Biochemist: Which surface of this bacterial diguanylate cyclase are we looking at? The target sequence is: MTKAKVTVLIVDDSTTNLQVMAAILEQRYQVKAATSGEQCIAIATKHKPDLILLDVVMPDMDGFAVCRKLKSLPETKYIPIIFVTGRDEVNDEEQGLRLGAVDYITKPIRPLILSARVDTHITLKQQQDKLHELAMIDQLTGLTNRHYMLEVVGQKLARSRRHKTPLSILLIDIDHFKSINDTRGHLTGDLVLRQLGEFLKDQFRVEDSITRFGGEEFLVILEPCNEEQAIAKAEEIRKDIEKLQPANIDITVSIGVAQLSNRDLRFDQLIKRADKALYEAKGKGRNCTVLSSLPKAS

And the 78-residue minibinder starts as: MSPASLEYFLIVYVLLRLLKRAEDPKLSPKERRETAKAIEENASFLAELIENSNLTPQERARITIEAIKAFEEWEKRQ

This is the structural model for those sequences.
């Protein structure tokens, strides 16, 4: 099992200061360096470091402006930032913390203090990420839960619109699941959900979003994916599930498919269209896929 | 490693890196002044640590050897 190496980005217009910080941190971390605010933003966006040490006083774009920019971007806003400040700059400390920095270090840099502060905030970030991950996972299936999906979906819609890439969703519901629980017991129903969750995890890329959206409902978000591709994937999955026999039971699913439209102002409008399609699939006798119509003009 | 031993290692390692940097003929006048200042600051940190810690001369020698080895490994990768 391979672990990603923890990366620290150090930012200072003085190459001597960068050498000092690198010497201290390279024993434990991969270190990337930037000599300007512009370079910092470019490296942070591309490499997504685990922590940024950011000097306040730099020509052109100072550390506060850099911090504001990083906090405004979804891909970098959660990276912990430690400011490096001059000795007598009390207002810089207060301003930095108000901008959302996690700590500060005063010059001249004392090596043990720098090392300890970086270690502390890396550890805290990792613990926070682990707790967030645990709170966002459905424990039965190992898929993400509804709460996590609703937290991240805005970013996915914004990315799709910014890059003008198609985004589609699949809303998948197990046919007659109540009957399975009623005839075989809830432990068997849980096994069906668990095995179906494992199957769905194997059918999609790591970057695809797969969520247990309700008790017997699963939501998949695909990007980039147009409606033709989404229907093809949905049919592939529906047929594979028919053969899967989770818990040695013949199981089918009904699937509602929708592609994000310019008329979908919020995610709940998109999900409503997929839900209508799913309801239609059930009305057609279940075990089928239905593509939603485009949203109605207001 | 104790906090004092780690601090000693880091200061010595930083000094080794800065002394190597000071040998670079391509440094600008600004970089030379900054390097000289950083050497002075870390030498002061080292003197303070030696005075205020319980590190024995044997411990300091051992840690210095470790820092030299780390510096030599870093040099090879440059």
């Amino acid at each position: 099992m391979t672990k990603a190496k923890v990366t620290v980005l150090i930012v200072d217009d003085s190459t001597t200061n960068l050498q000092v910080m690198a010497a201290i941190l390279e024993q434990r971390y991969q270190v990337k360096a930037a000599t300007s605010g512009e370079q910092c933003i470019a490296i942070a966006t591309k490499h997504k470091p685990d922590l940024i040490l950011l000097d306040v006083v730099m020509p052109d774009m100072d550390g506060f402006a850099v911090c504001r920019k990083l906090k405004s971007l979804p891909e970098t806003k959660y990276i912990p930032i430690i400011f490096v400040t001059g000795r007598d700059e009390v207002n810089d400390e207060e301003q930095g913390l108000r901008l959302g920095a996690v700590d500060y270090i005063t010059k001249p840099i004392r090596p043990l203090i720098l090392s300890a502060r970086v270690d502390t905030h890396i550890t805290l970030k990792q613990q926070q990420d682990k707790l967030h991950e645990l709170a966002m996972i459905d424990q039965l299936t190992g898929l993400t839960n509804r709460h996590y999906m609703l937290e991240v979906v805005g970013q996915k819609l914004a990315r799709s619109r910014r890059h003008k890439t198609p985004l589609s969703i699949l809303l998948i519901d197990i046919d007659h699941f109540k009957s399975i629980n009623d005839t075989r017991g809830h432990l068997t129903g849980d096994l069906v959900l668990r095995q179906l969750g494992e199957f769905l995890k194997d059918q999609f890329r790591v970057e695809d979003s797969i969520t247990r959206f309700g008790g017997e409902e699963f939501l998949v978000i695909l990007e980039p994916c147009n409606e033709e591709q989404a229907i093809a994937k949905a049919e592939e999955i529906r047929k594979d599930i028919e053969k899967l026999q989770p818990a040695n039971i013949d199981i089918t699913v009904s699937i509602g498919v929708a592609q994000l439209s310019n008329r979908d102002l919020r995610f709940d409008q998109l999900i409503k269209r997929a839900d209508k399609a799913l309801y239609e699939a059930k009305g057609k006798g279940r075990n089928c896929t239905v593509l939603s119509s485009l949203p109605k003009a207001s | 490693m104790s906090p004092a031993s780690l601090e000693y290692f880091l200061i010595v390692y930083v000094l080794l890196r800065l002394l190597k940097r000071a040998e670079d003929p391509k440094l600008s006048p600004k970089e030379r002044r900054e390097t000289a200042k950083a050497i002075e600051e870390n030498a002061s940190f080292l003197a303070e640590l030696i005075e205020n810690s319980n590190l024995t001369p044997q411990e300091r020698a051992r840690i210095t050897i470790e820092a030299i080895k780390a510096f030599e490994e870093w040099e090879k990768r440059q």

Structural biologist: The patch comprises a mostly helical stretch of the target from S14 to Q27, the loop from P108 to R110, and the helical residues P111, L112 and S115. All the structures and binding effects we discuss are computed, with none measured.

Biochemist: How does F9->Y + R17->H, in the binder's first helix, affect recognition of the target?

Structural biologist: The starting design has no reliable placement, so F9 and R17 have no contacts to assign. Predicted recognition improves, and this becomes the working design. Y9 rests against target Q27 and hydrogen-bonds to it, while H17 sits against target A23. Tyrosine's added hydroxyl may provide an anchor, and histidine may suit a small alanine better than a long, charged arginine does, but their contributions can't be separated.

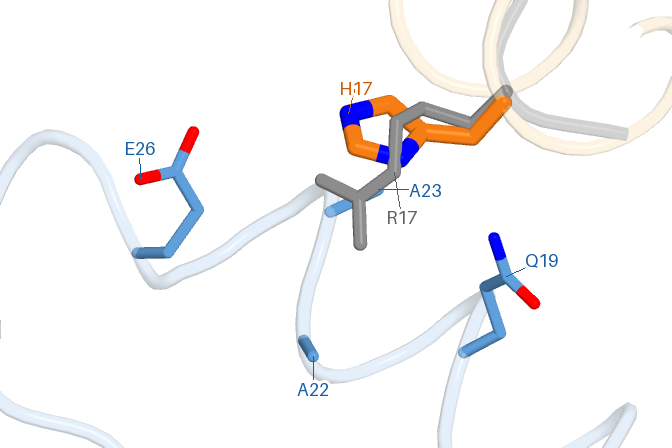
Binder R17->H near target Q19, A22, A23 and E26, with the old side chain gray, the new one orange and target residues blue. Throughout, dashed lines are the polar contacts of just the one model drawn; the text goes by what most predictions agree on, which may be fewer bonds.

Biochemist: In what direction, if any, does L10->M + R21->K move binding?

Structural biologist: Both are in helix 1. L10 lies against target P111 and L112, and R21 contacts and hydrogen-bonds to target T15, T16 and Q19. Predicted binding moves sharply downward, leaving no dependable bound arrangement. Lysine probably can't reproduce arginine's spread of hydrogen bonds, and flexible methionine may fit less snugly than leucine. Either could be responsible.

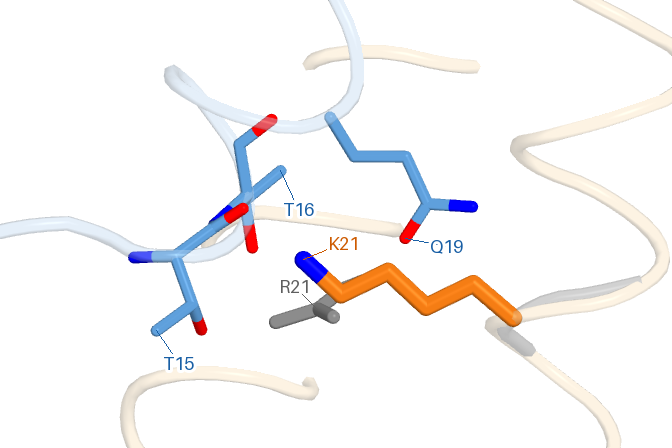
Binder R21->K beside target T15, T16 and Q19.

Biochemist: Does E40->G raise, lower or preserve binding?

Structural biologist: E40, in the binder's second helix, has no persistent contact with the target. The substitution greatly lowers predicted binding, and the binder's placement becomes uncertain. Contacts don't explain this, though glycine's backbone freedom may destabilise the helix.

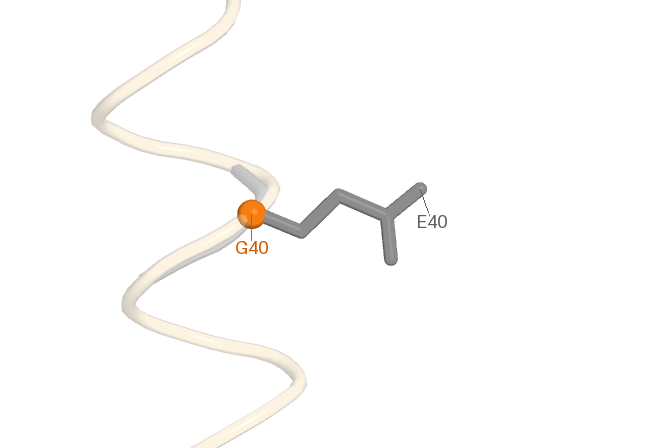
Binder E40->G, with no target residue close enough to draw.

Biochemist: What does E7->N do to recognition?

Structural biologist: E7, early in helix 1, leans on target L112. Modelled recognition improves, so N7 joins the working design. It touches the same leucine, and the backbone of binder H17 gains a hydrogen bond to target Q19. A shorter, neutral side chain may be easier to accommodate beside a hydrophobic residue, letting the helix settle.

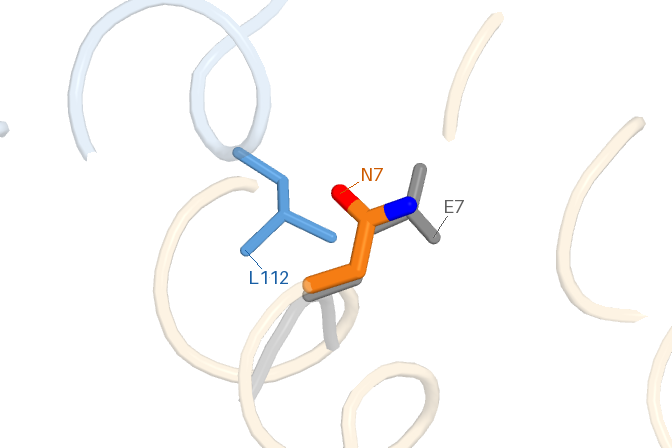
Binder E7->N beside target L112.

Biochemist: Which way does binding go with E41->F + I68->E?

Structural biologist: E41 in helix 2 meets target P108, while I68 in helix 3 has no lasting target contact. Predicted binding goes strongly upward, and both substitutions are carried forward. F41 still meets P108, and E68 makes no regular contact. An aromatic face plausibly suits proline's nonpolar ring better than a carboxylate does, although an indirect contribution from E68 remains possible.

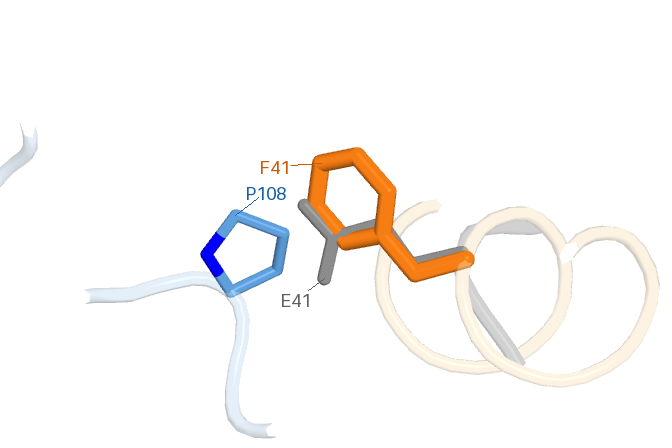
Binder E41->F beside target P108.

Biochemist: Is binding raised, lowered or preserved by F45->Y?

Structural biologist: F45, in helix 2, spans target P108, I109, R110 and P111. Predicted binding is roughly preserved, and the working design keeps phenylalanine. Tyrosine retains the contacts with R110 and P111 but gives up the others, suggesting that an aromatic ring against that end of the loop is enough.

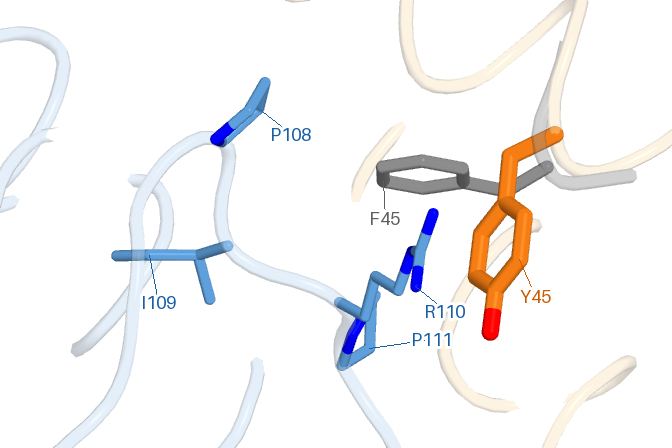
Binder F45->Y beside target P108, I109, R110 and P111.

Biochemist: Can you help me understand the effect of Y13->K + K20->W on recognition?

Structural biologist: In helix 1, Y13 lies across target A23, E26 and Q27 and hydrogen-bonds to E26, whereas K20 has no consistent target partner. Predicted recognition suffers badly, and no convincing complex emerges. Losing the tyrosine's packing could be the cause, as could adding a bulky tryptophan; this pair can't distinguish them.

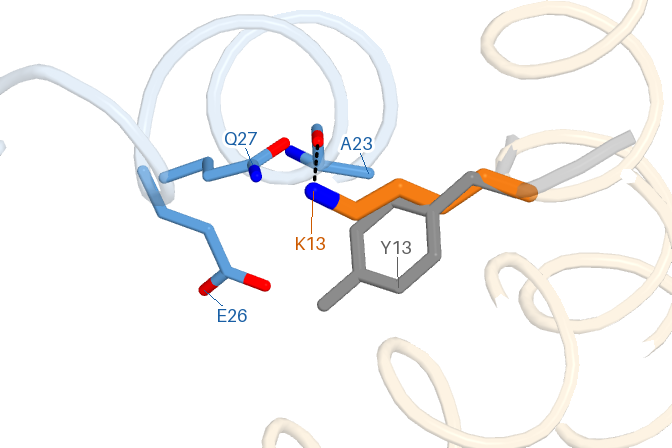
Binder Y13->K beside target A23, E26 and Q27.

Biochemist: Where, if anywhere, does I11->V move binding?

Structural biologist: I11, in helix 1, touches target P111. Expected binding moves steeply downward. Valine still reaches P111, but binder F45 loses target P108 and I109, and binder R77 loses its salt bridge to target E26. A new bridge joins binder K30 to target D13. Removing just one carbon seems to shift how the whole binder sits.

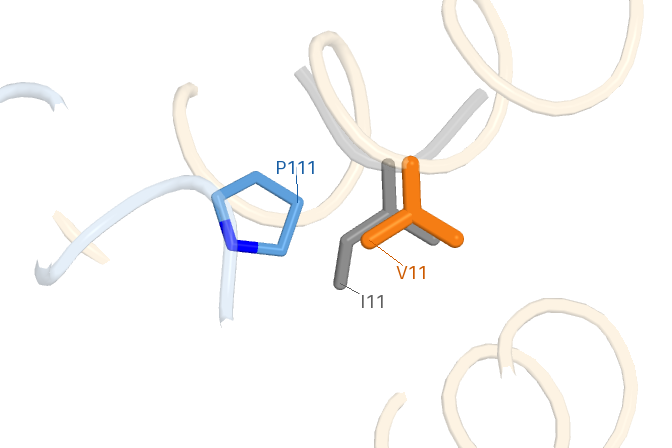
Binder I11->V beside target P111.

Biochemist: Would F45->K + E59->Q raise binding, lower it or preserve it?

Structural biologist: F45 covers target P108 through P111, and E59 in helix 3 has no stable target contact. The pair lowers computed binding severely, with no trustworthy placement. I suspect the lost ring and a positive charge near target R110, which fits tyrosine being tolerated here, but Q59 can't be cleared.

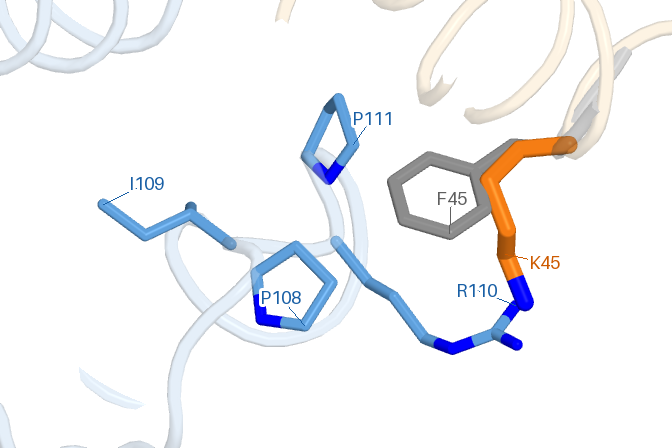
Binder F45->K beside target P108, I109, R110 and P111.

Biochemist: How does recognition respond to K20->W alone?

Structural biologist: Binder K20 has no sustained hold on the target. Recognition is predicted to suffer greatly. Tryptophan only grazes target Q19, while the binder loses both the H17 backbone hydrogen bond to Q19 and the R77 salt bridge to target E26. Its bulk probably disturbs the fit while offering little packing, so it may have contributed to the earlier decline alongside Y13->K.

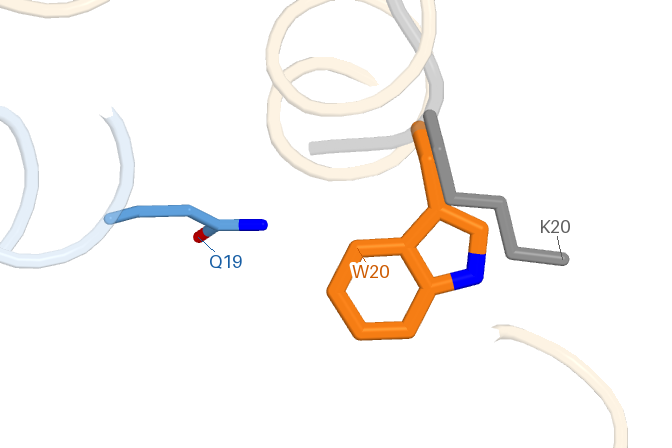
Binder K20->W beside target Q19.

Biochemist: In what direction does K20->W + E31->Q take binding?

Structural biologist: K20 lacks a regular target partner, but E31 in helix 2 hydrogen-bonds to target T15. The prediction is far downward, with no well-defined complex. Glutamine may accept that hydrogen bond less strongly, but W20 is already damaging alone, so the effect of Q31 is unresolved.

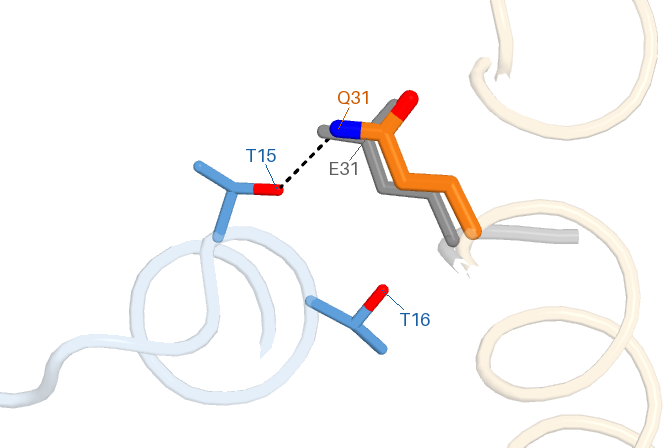
Binder E31->Q beside target T15 and T16.

Biochemist: Tell me whether N7->L + E48->D raises, lowers or preserves binding.

Structural biologist: N7 contacts target L112, and E48 in helix 2 forms a salt bridge with target R110. The variant lowers modelled binding substantially and can't be placed reliably. Aspartate keeps the charge but may fall short of R110, while leucine may fit poorly where asparagine sits, despite its hydrophobic neighbour. Neither effect is isolated.

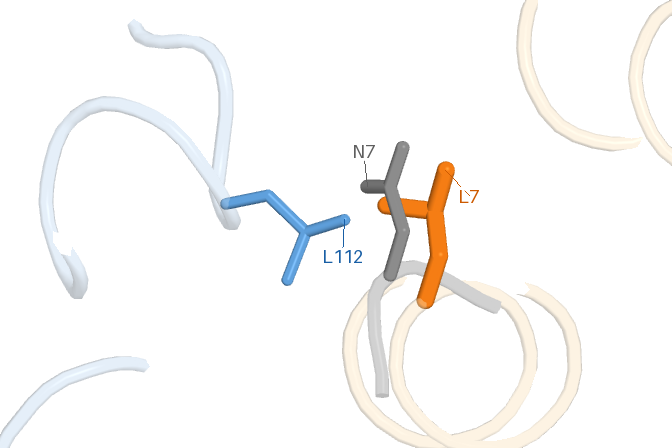
Binder N7->L beside target L112.

Biochemist: What happens to recognition with V14->F + A38->F?

Structural biologist: V14 in helix 1 nestles against target V20 and I24, and A38 in helix 2 just brushes target T16 and V20. Predicted recognition suffers heavily, and the binding arrangement becomes uncertain. Two large rings probably overcrowd a region suited to small side chains, although one might be enough.

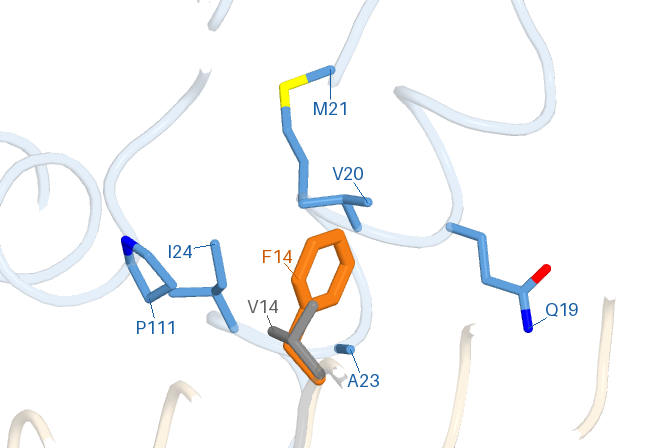
Binder V14->F with nearby target residues including V20, A23, I24 and P111.

Biochemist: Which way, if either, does Y13->K alone move binding?

Structural biologist: Binder Y13 has its ring against target A23, E26 and Q27, plus its hydrogen bond to E26. Predicted binding moves a long way downward. Lysine only skims those residues, and binder Y9 loses its packing against target Q27. A positive charge near E26 apparently can't replace the ring's broad surface. Each half of Y13->K + K20->W is therefore unfavorable on its own.

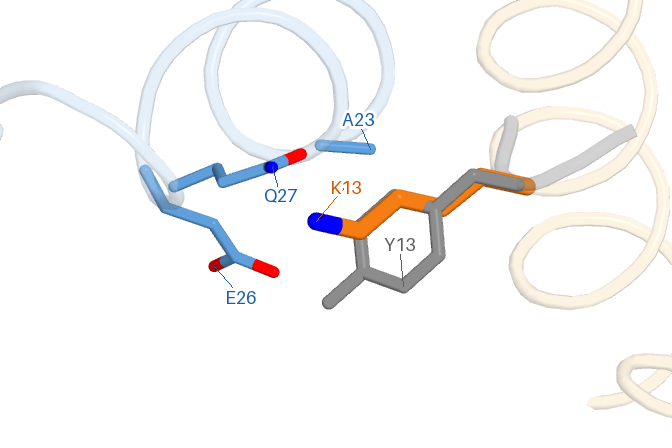
Binder Y13->K near target A23, E26 and Q27.

Biochemist: Which design comes out best overall?

Structural biologist: The one carrying E7->N + F9->Y + R17->H + E41->F + I68->E. Its predicted binding is far better than the starting design's, and its interface is modelled with confidence. Its sequence is: MSPASLNYYLIVYVLLHLLKRAEDPKLSPKERRETAKAIEFNASFLAELIENSNLTPQERARITIEAEKAFEEWEKRQ

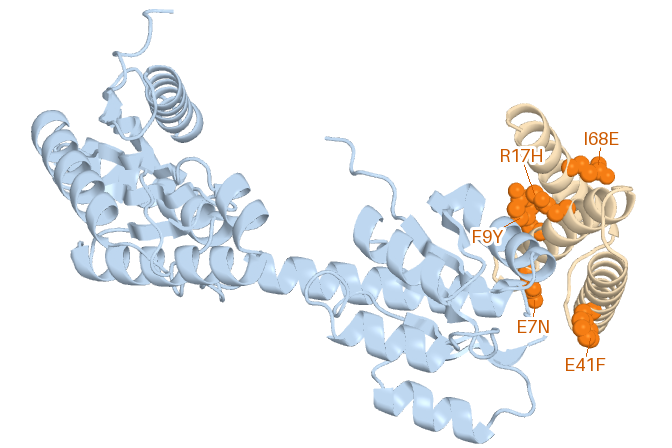
The whole final complex, with the target pale blue, the binder pale orange and side chains that differ from the start as orange spheres.

Biochemist: So what does this target want from a binder?

Structural biologist: The predictions favor a closely fitted nonpolar centre. On the binder's first helix, L6, L10 and I11 cover target P111 and L112, while V14 and L18 cover the patch at target V20 and I24. From helix 2, aromatic rings at 41 and 45 lie along target P108 to P111, with either phenylalanine or tyrosine acceptable at 45.

Around that centre, they favor a small neutral amide at binder position 7, tyrosines at 9 and 13 that both pack and hydrogen-bond around target E26 and Q27, and histidine at 17 against target A23. Binder R21, E31 and E34 supply hydrogen bonds to the polar cluster of target S14, T15, T16 and Q19. Salt bridges link binder E48 to target R110 and binder R77 to target E26. Many of these preferences rest on modelled contacts or paired substitutions, so they are less certain than those isolated at 7, 11 and 13.

The clearest things to avoid in the binder are shortening I11, trading the Y13 ring for lysine, tryptophan at 20 and glycine at 40. Paired variants also caution against large rings at 14 and 38, lysine at 21 or 45, and a shorter acid at 48. Even a conservative substitution, or one at a position with no regular target contact, can cost much of the predicted binding.